# Editing a minibinder against Rheinheimera RNA 2',3'-cyclic phosphodiesterase

Target: MHWPGGDCRLFVGVGLSAAQQQQMAAVLATLPAALKPVPLQNLHLTLRFLGQSSESQARQLWALLAAATLPAFSVRLDELLCWPGPEVLCLAGAVSDPALQKLDKVIEQAAVQAAYPAPQHQLHPHVTLARHARQLPEPPITVPLLQLQPDQLHLYQSVSTPAGVRYPILASLPLQPVYSV

Starting binder: QDERIRVLSYPTEDGEEREAVSVPKEEAEKLKKLAEDLKIKYEVAGEMVKNGEQYYLLASENAEYLLKELKKQ

All structures and outcomes here are model predictions, and none has been checked by experiment.

## Trial 1: Tyr10 to Phe, Glu19 to Met, Ala20 to Pro

The modelled interface deteriorates sharply. Binder position 10 loses target Trp83, and Met19 trades a hydrogen bond to target His121 for contact with His124. The pose shifts, and binder Ser9 loses its hydrogen bonds. Proline may distort the second strand, but its effect is not isolated.

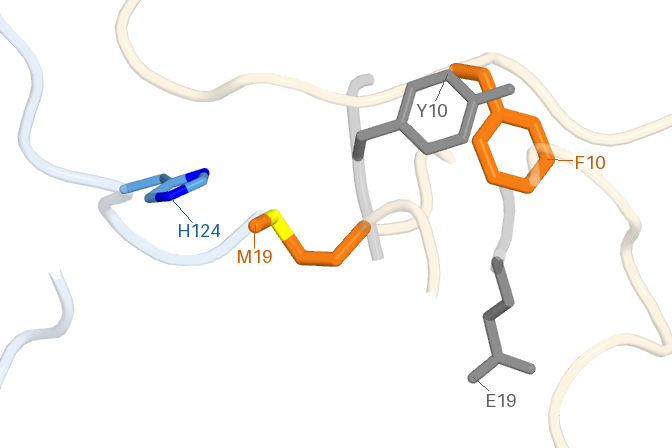
Tyr10 to Phe and Glu19 to Met near target His124, with the old binder overlaid on the new pose (old side chains gray, new orange, target blue). These views use one predicted model apiece and draw its polar contacts as dashes; only those that persist from model to model count as bonds in the text.

## Trial 2: Arg18 to Gln

The predicted effect is negative. Both side chains only graze target His121 from the second strand, so the contacts offer no explanation.

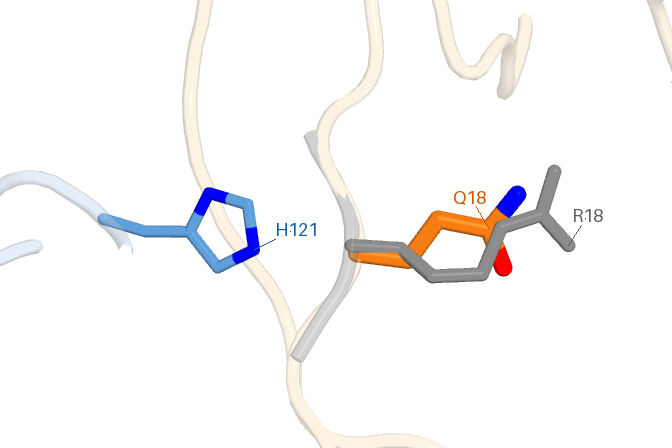
Arg18 to Gln beside target His121.

## Trial 3: Arg6 to Lys, Ser9 to His, Glu19 to Leu

This set is computed to be unfavorable. Lys6 keeps the salt bridge to target Glu79 but loses Ala94. His9 preserves the hydrogen bonds to target Gln122 and His124, while Leu19 touches His121 without hydrogen bonding.

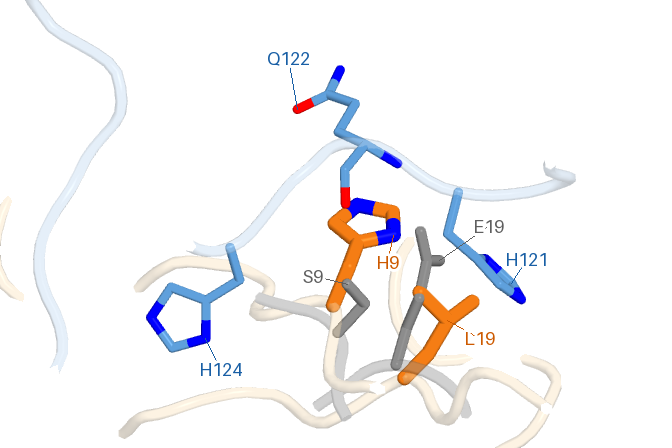
Ser9 to His and Glu19 to Leu with target His121, Gln122 and His124.

## Trial 4: Val49 to Tyr

The modelled interface deteriorates. This third-strand residue still pairs its backbone with target Leu80, and the ring adds contact with Leu136 and Pro140. Touching more surface evidently need not mean a better fit.

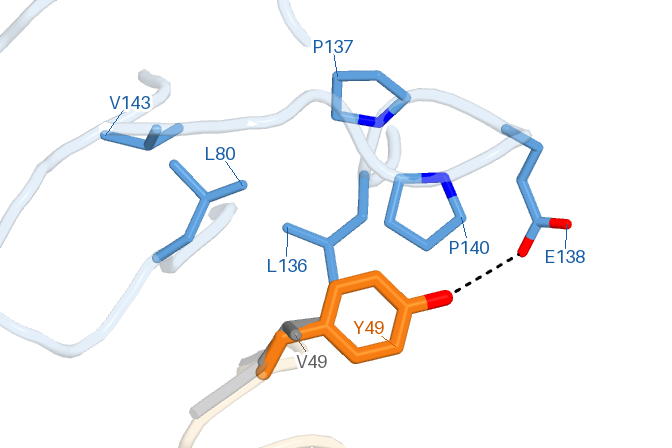
Val49 to Tyr among target Leu80, Leu136 and Pro140.

## Trial 5: Arg18 to Thr, Ala45 to Tyr, Met48 to Val

The predicted effect is strongly negative, and the binder can no longer be placed reliably. In the incumbent, Ala45 sits against target Trp83, and Met48 covers Glu79 and Leu81. Crowding at 45 and lost coverage at 48 are both plausible causes.

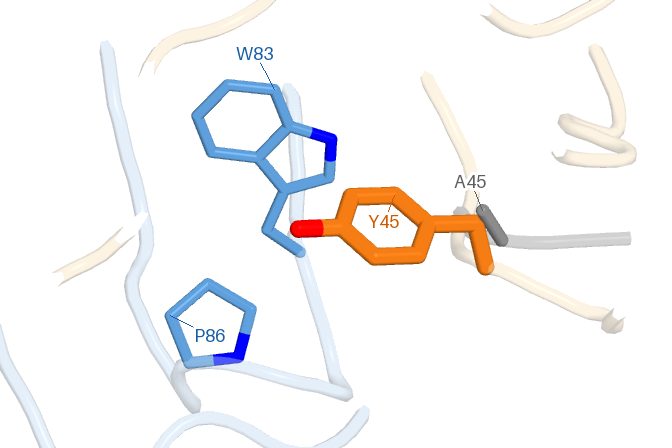
Ala45 to Tyr near target Trp83 and Pro86.

## Trial 6: Leu8 to Arg, Ser9 to His, Glu13 to Leu

These edits are computed to be unfavorable. Arg8 gains a salt bridge to target Glu79 but leaves the rings of Trp83 and His124. His9 lacks serine's hydrogen bonds here, and Leu13 finds no lasting partner. The new charge pair apparently cannot cover those losses.

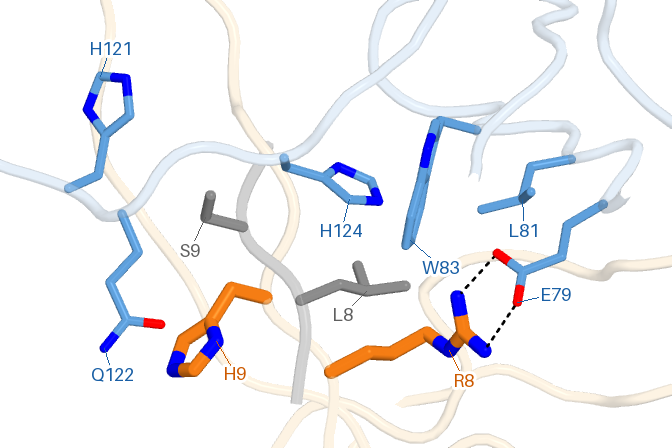
Leu8 to Arg and Ser9 to His with target Glu79, Trp83, Gln122 and His124.

## Trial 7: Tyr10 to His, Glu13 to Asp, Arg18 to Gln

The modelled interface improves, and this design becomes the incumbent. His10 keeps target Trp83 and adds Pro86. Binder loop residue 13, previously just brushing target Gly85 and Pro86, now forms a salt bridge with Arg131 and a backbone hydrogen bond to target Arg9. Since Gln18 was unfavorable alone, the gain probably comes from the other edits.

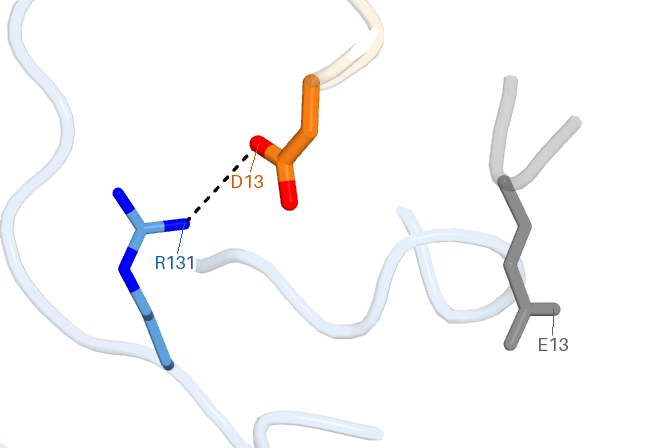
Glu13 to Asp near target Arg131, with the old binder overlaid on the new pose.

## Trial 8: Arg6 to Lys

The predicted effect is neutral, so Arg6 stays. The pose shifts, with Lys6 leaving target Glu79 to hydrogen bond with the backbone of His121 and Gln122. Its first-strand neighbors also change partners, so gains and losses may cancel.

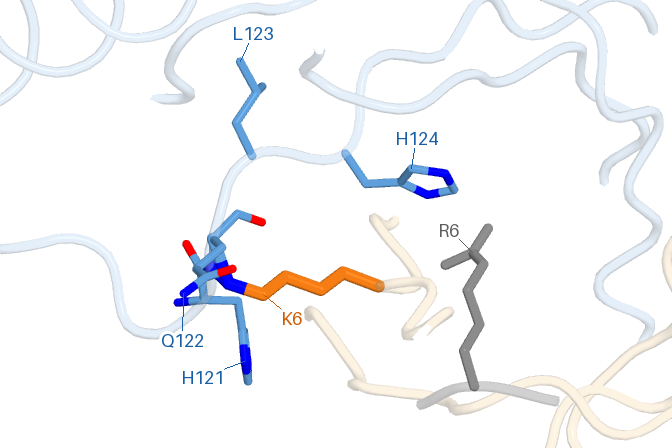
Arg6 to Lys near target His121 and Gln122, with the old binder overlaid on the new pose.

## Trial 9: Glu19 to Ile, Glu47 to Ala, Gln54 to Glu

The combination is computed to be unfavorable. Binder positions 19 and 17 lose hydrogen bonds to target His121. Ala47 retains backbone pairing with target Cys82 and contact with Leu136, and position 54 stays off the interface. No single edit can be blamed.

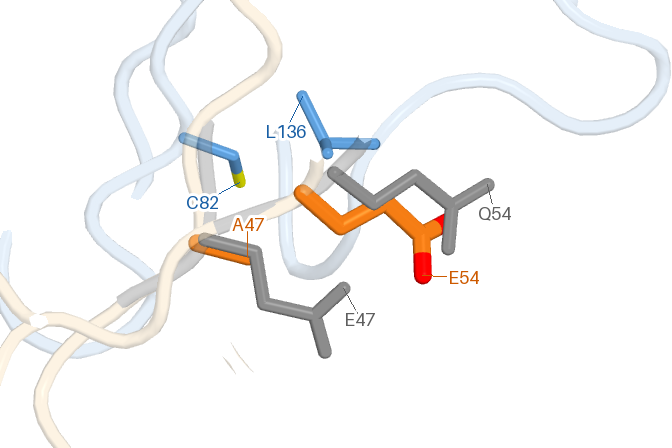
Glu47 to Ala and Gln54 to Glu, shown with target Cys82 and Leu136.

## Trial 10: Leu8 to Ile, Pro11 to Ile, Gln54 to Glu

The predicted effect is positive, and all three edits carry forward. Ile8 holds target Trp83 and His124, while position 11 moves from Trp83 and His126 to Phe49. Binder Glu17 gains target Gln120, and Gln18 reaches Trp83. Isoleucine suits both strands and aromatic neighbors, which may explain the gain, as Glu54 has no stable target contact.

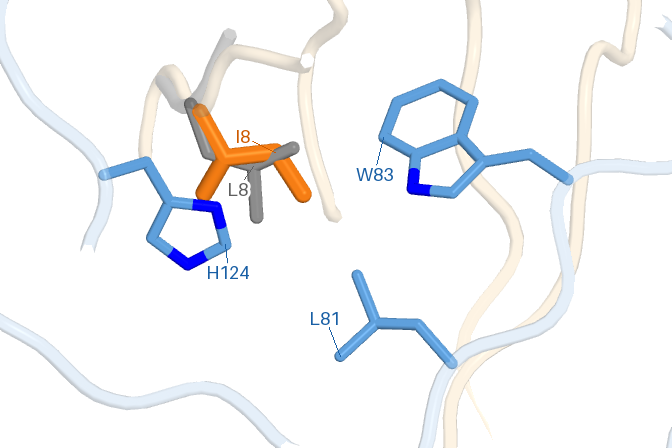
Leu8 to Ile with target Leu81, Trp83 and His124.

## Trial 11: Ile8 to Gln, Val49 to Trp, Lys50 to Arg

The modelled interface deteriorates badly. Gln8 hydrogen bonds to target Glu79 but leaves His124, and binder Ser9 loses its hydrogen bonds. Trp49 reaches target Pro140 and Val143, while Arg50 keeps the Glu79 salt bridge. This echoes earlier setbacks with a polar residue at 8 or a ring at 49.

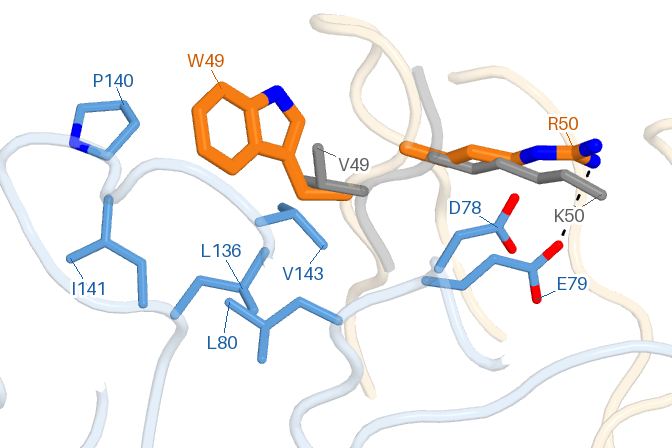
Val49 to Trp and Lys50 to Arg with target Glu79, Leu80, Pro140 and Val143.

## Trial 12: Ile8 to Met, His10 to Gln, Glu19 to Ser

Together these are computed to be unfavorable. Met8 exchanges target Trp83 for Leu81, and Ser19 nearly loses His121. Gln10 gains a hydrogen bond to Trp83, which seemingly does not offset the thinner coverage elsewhere.

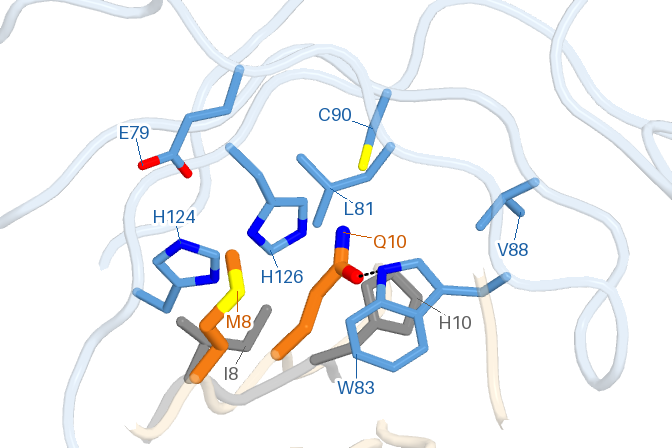
Ile8 to Met and His10 to Gln with target Leu81, Trp83, His124 and His126.

## Trial 13: Val49 to Pro

The predicted effect is severely negative, with no dependable binding pose. Valine's backbone pairs with target Leu80. Proline has no amide hydrogen and fits strands poorly, so it probably breaks that pairing.

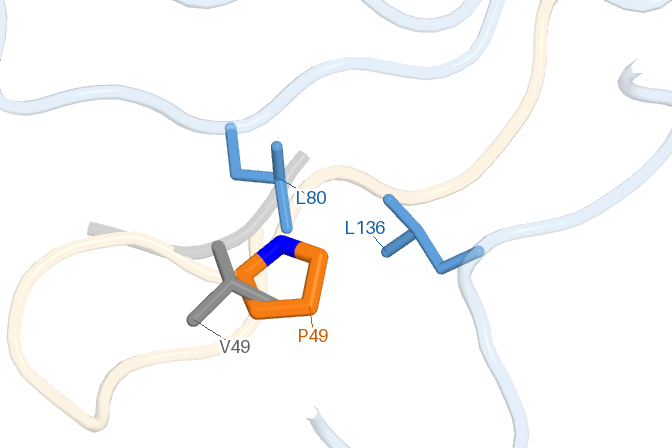
Val49 to Pro near target Leu80 and Leu136, with the variant overlaid on the earlier pose.

## Trial 14: Leu57 to Tyr

This edit is computed to be highly unfavorable, leaving the binder's placement uncertain. Leu57, on the fourth strand, rests against target Trp83, where a larger polar ring probably lacks room.

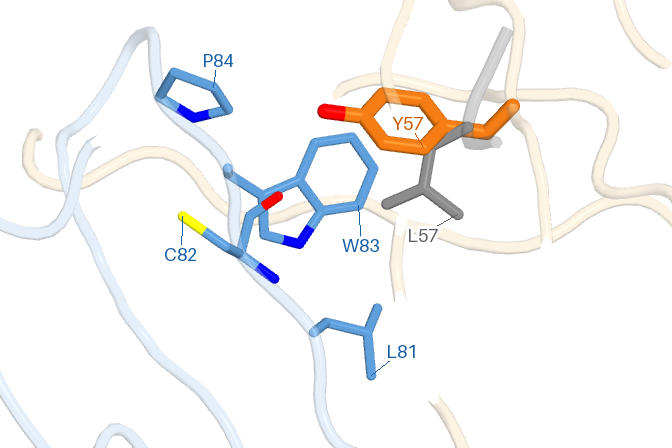
Leu57 to Tyr near target Leu81 and Trp83, with the variant overlaid on the earlier pose.

## Trial 15: Glu19 to Ile

The modelled interface improves, and Ile19 joins the incumbent. It gives up the hydrogen bond to target His121 but still lies against that residue. A branched, nonpolar side chain may suit both the ring and the binder's strand. Trial 9's setback therefore probably reflects its companion edits or earlier background.

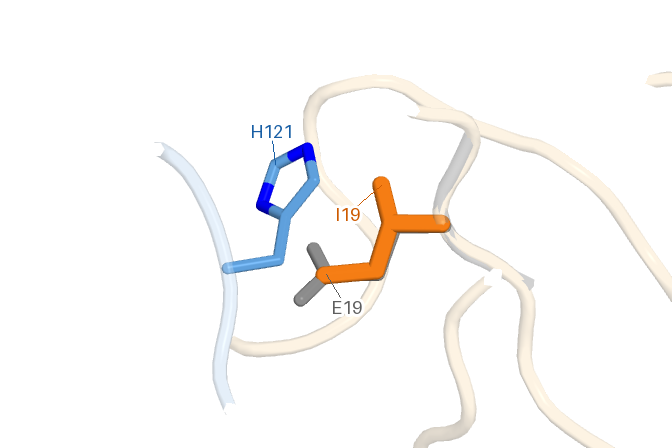
Glu19 to Ile against target His121.

## Trial 16: Ser9 to Gln

The predicted effect is negative. Gln9 keeps the hydrogen bonds to target Gln122 and His124, but binder Glu17 loses its bond to the Gln120 backbone, even as Asp13 gains one to Tyr167. The longer side chain may disturb the fit along this target loop.

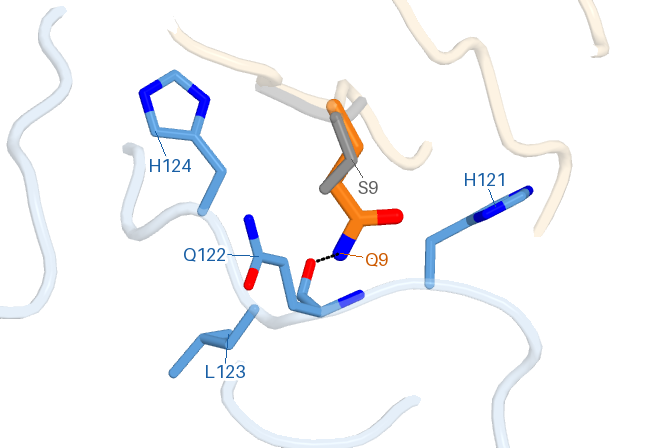
Ser9 to Gln beside target His121, Gln122 and His124.

## Trial 17: Ile19 to Val

The modelled interface is essentially unchanged, and Ile19 stays. Valine also contacts target His121, though binder Glu17 loses its hydrogen bond to Gln120. Either beta-branched side chain seems adequate.

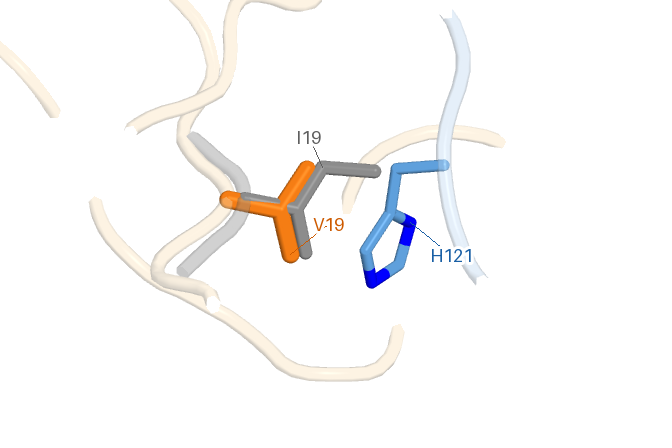
Ile19 to Val against target His121.

## The final design

The best design comes from trial 15 and is computed to be far more favorable than the start, with a confidently predicted interface. It carries Leu8 to Ile, Tyr10 to His, Pro11 to Ile, Glu13 to Asp, Arg18 to Gln, Glu19 to Ile and Gln54 to Glu.

Final binder: QDERIRVISHITDDGEEQIAVSVPKEEAEKLKKLAEDLKIKYEVAGEMVKNGEEYYLLASENAEYLLKELKKQ

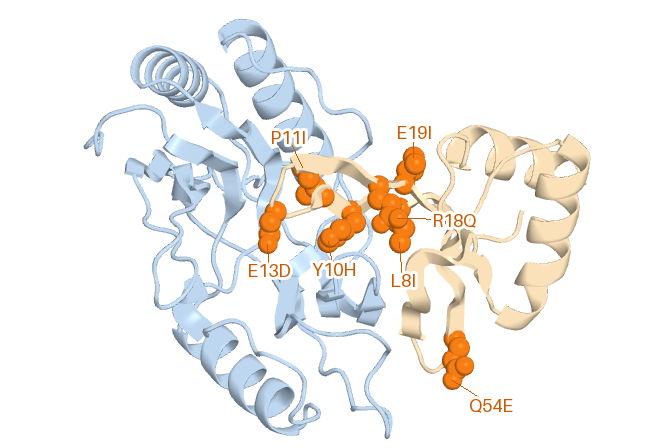
The final complex, with the target pale blue, the binder pale orange and side chains that differ from the start as orange spheres.

## What this target wants

The predictions favor backbone pairing of binder positions 47 and 49 with target Cys82 and Leu80, with compact valine at 49. Around target Leu81 and Trp83, they favor a close, mostly nonpolar surface from binder Ile8, His10, Ala20, Ala45, Met48 and Leu57, with Ile11 reaching target Phe49.

Along the target loop from Gln120 to His124, the favored arrangement is a small hydrogen-bonding Ser9, Glu17 bonding to the backbone, and Ile or Val at 19. Charges complete the modelled interface: binder Arg6 and Lys50 meet target Glu79, while Asp13 and Asp14 meet target Arg131 and Arg9.

The clearest edits to avoid are proline or tyrosine at 49, tyrosine at 57 and glutamine at 9. Polar residues at 8, proline at 20 and bulk at 45 are also suspect, though they appear only in combinations. Extra contacts alone are a poor guide, since several designs that add them are predicted to be worse.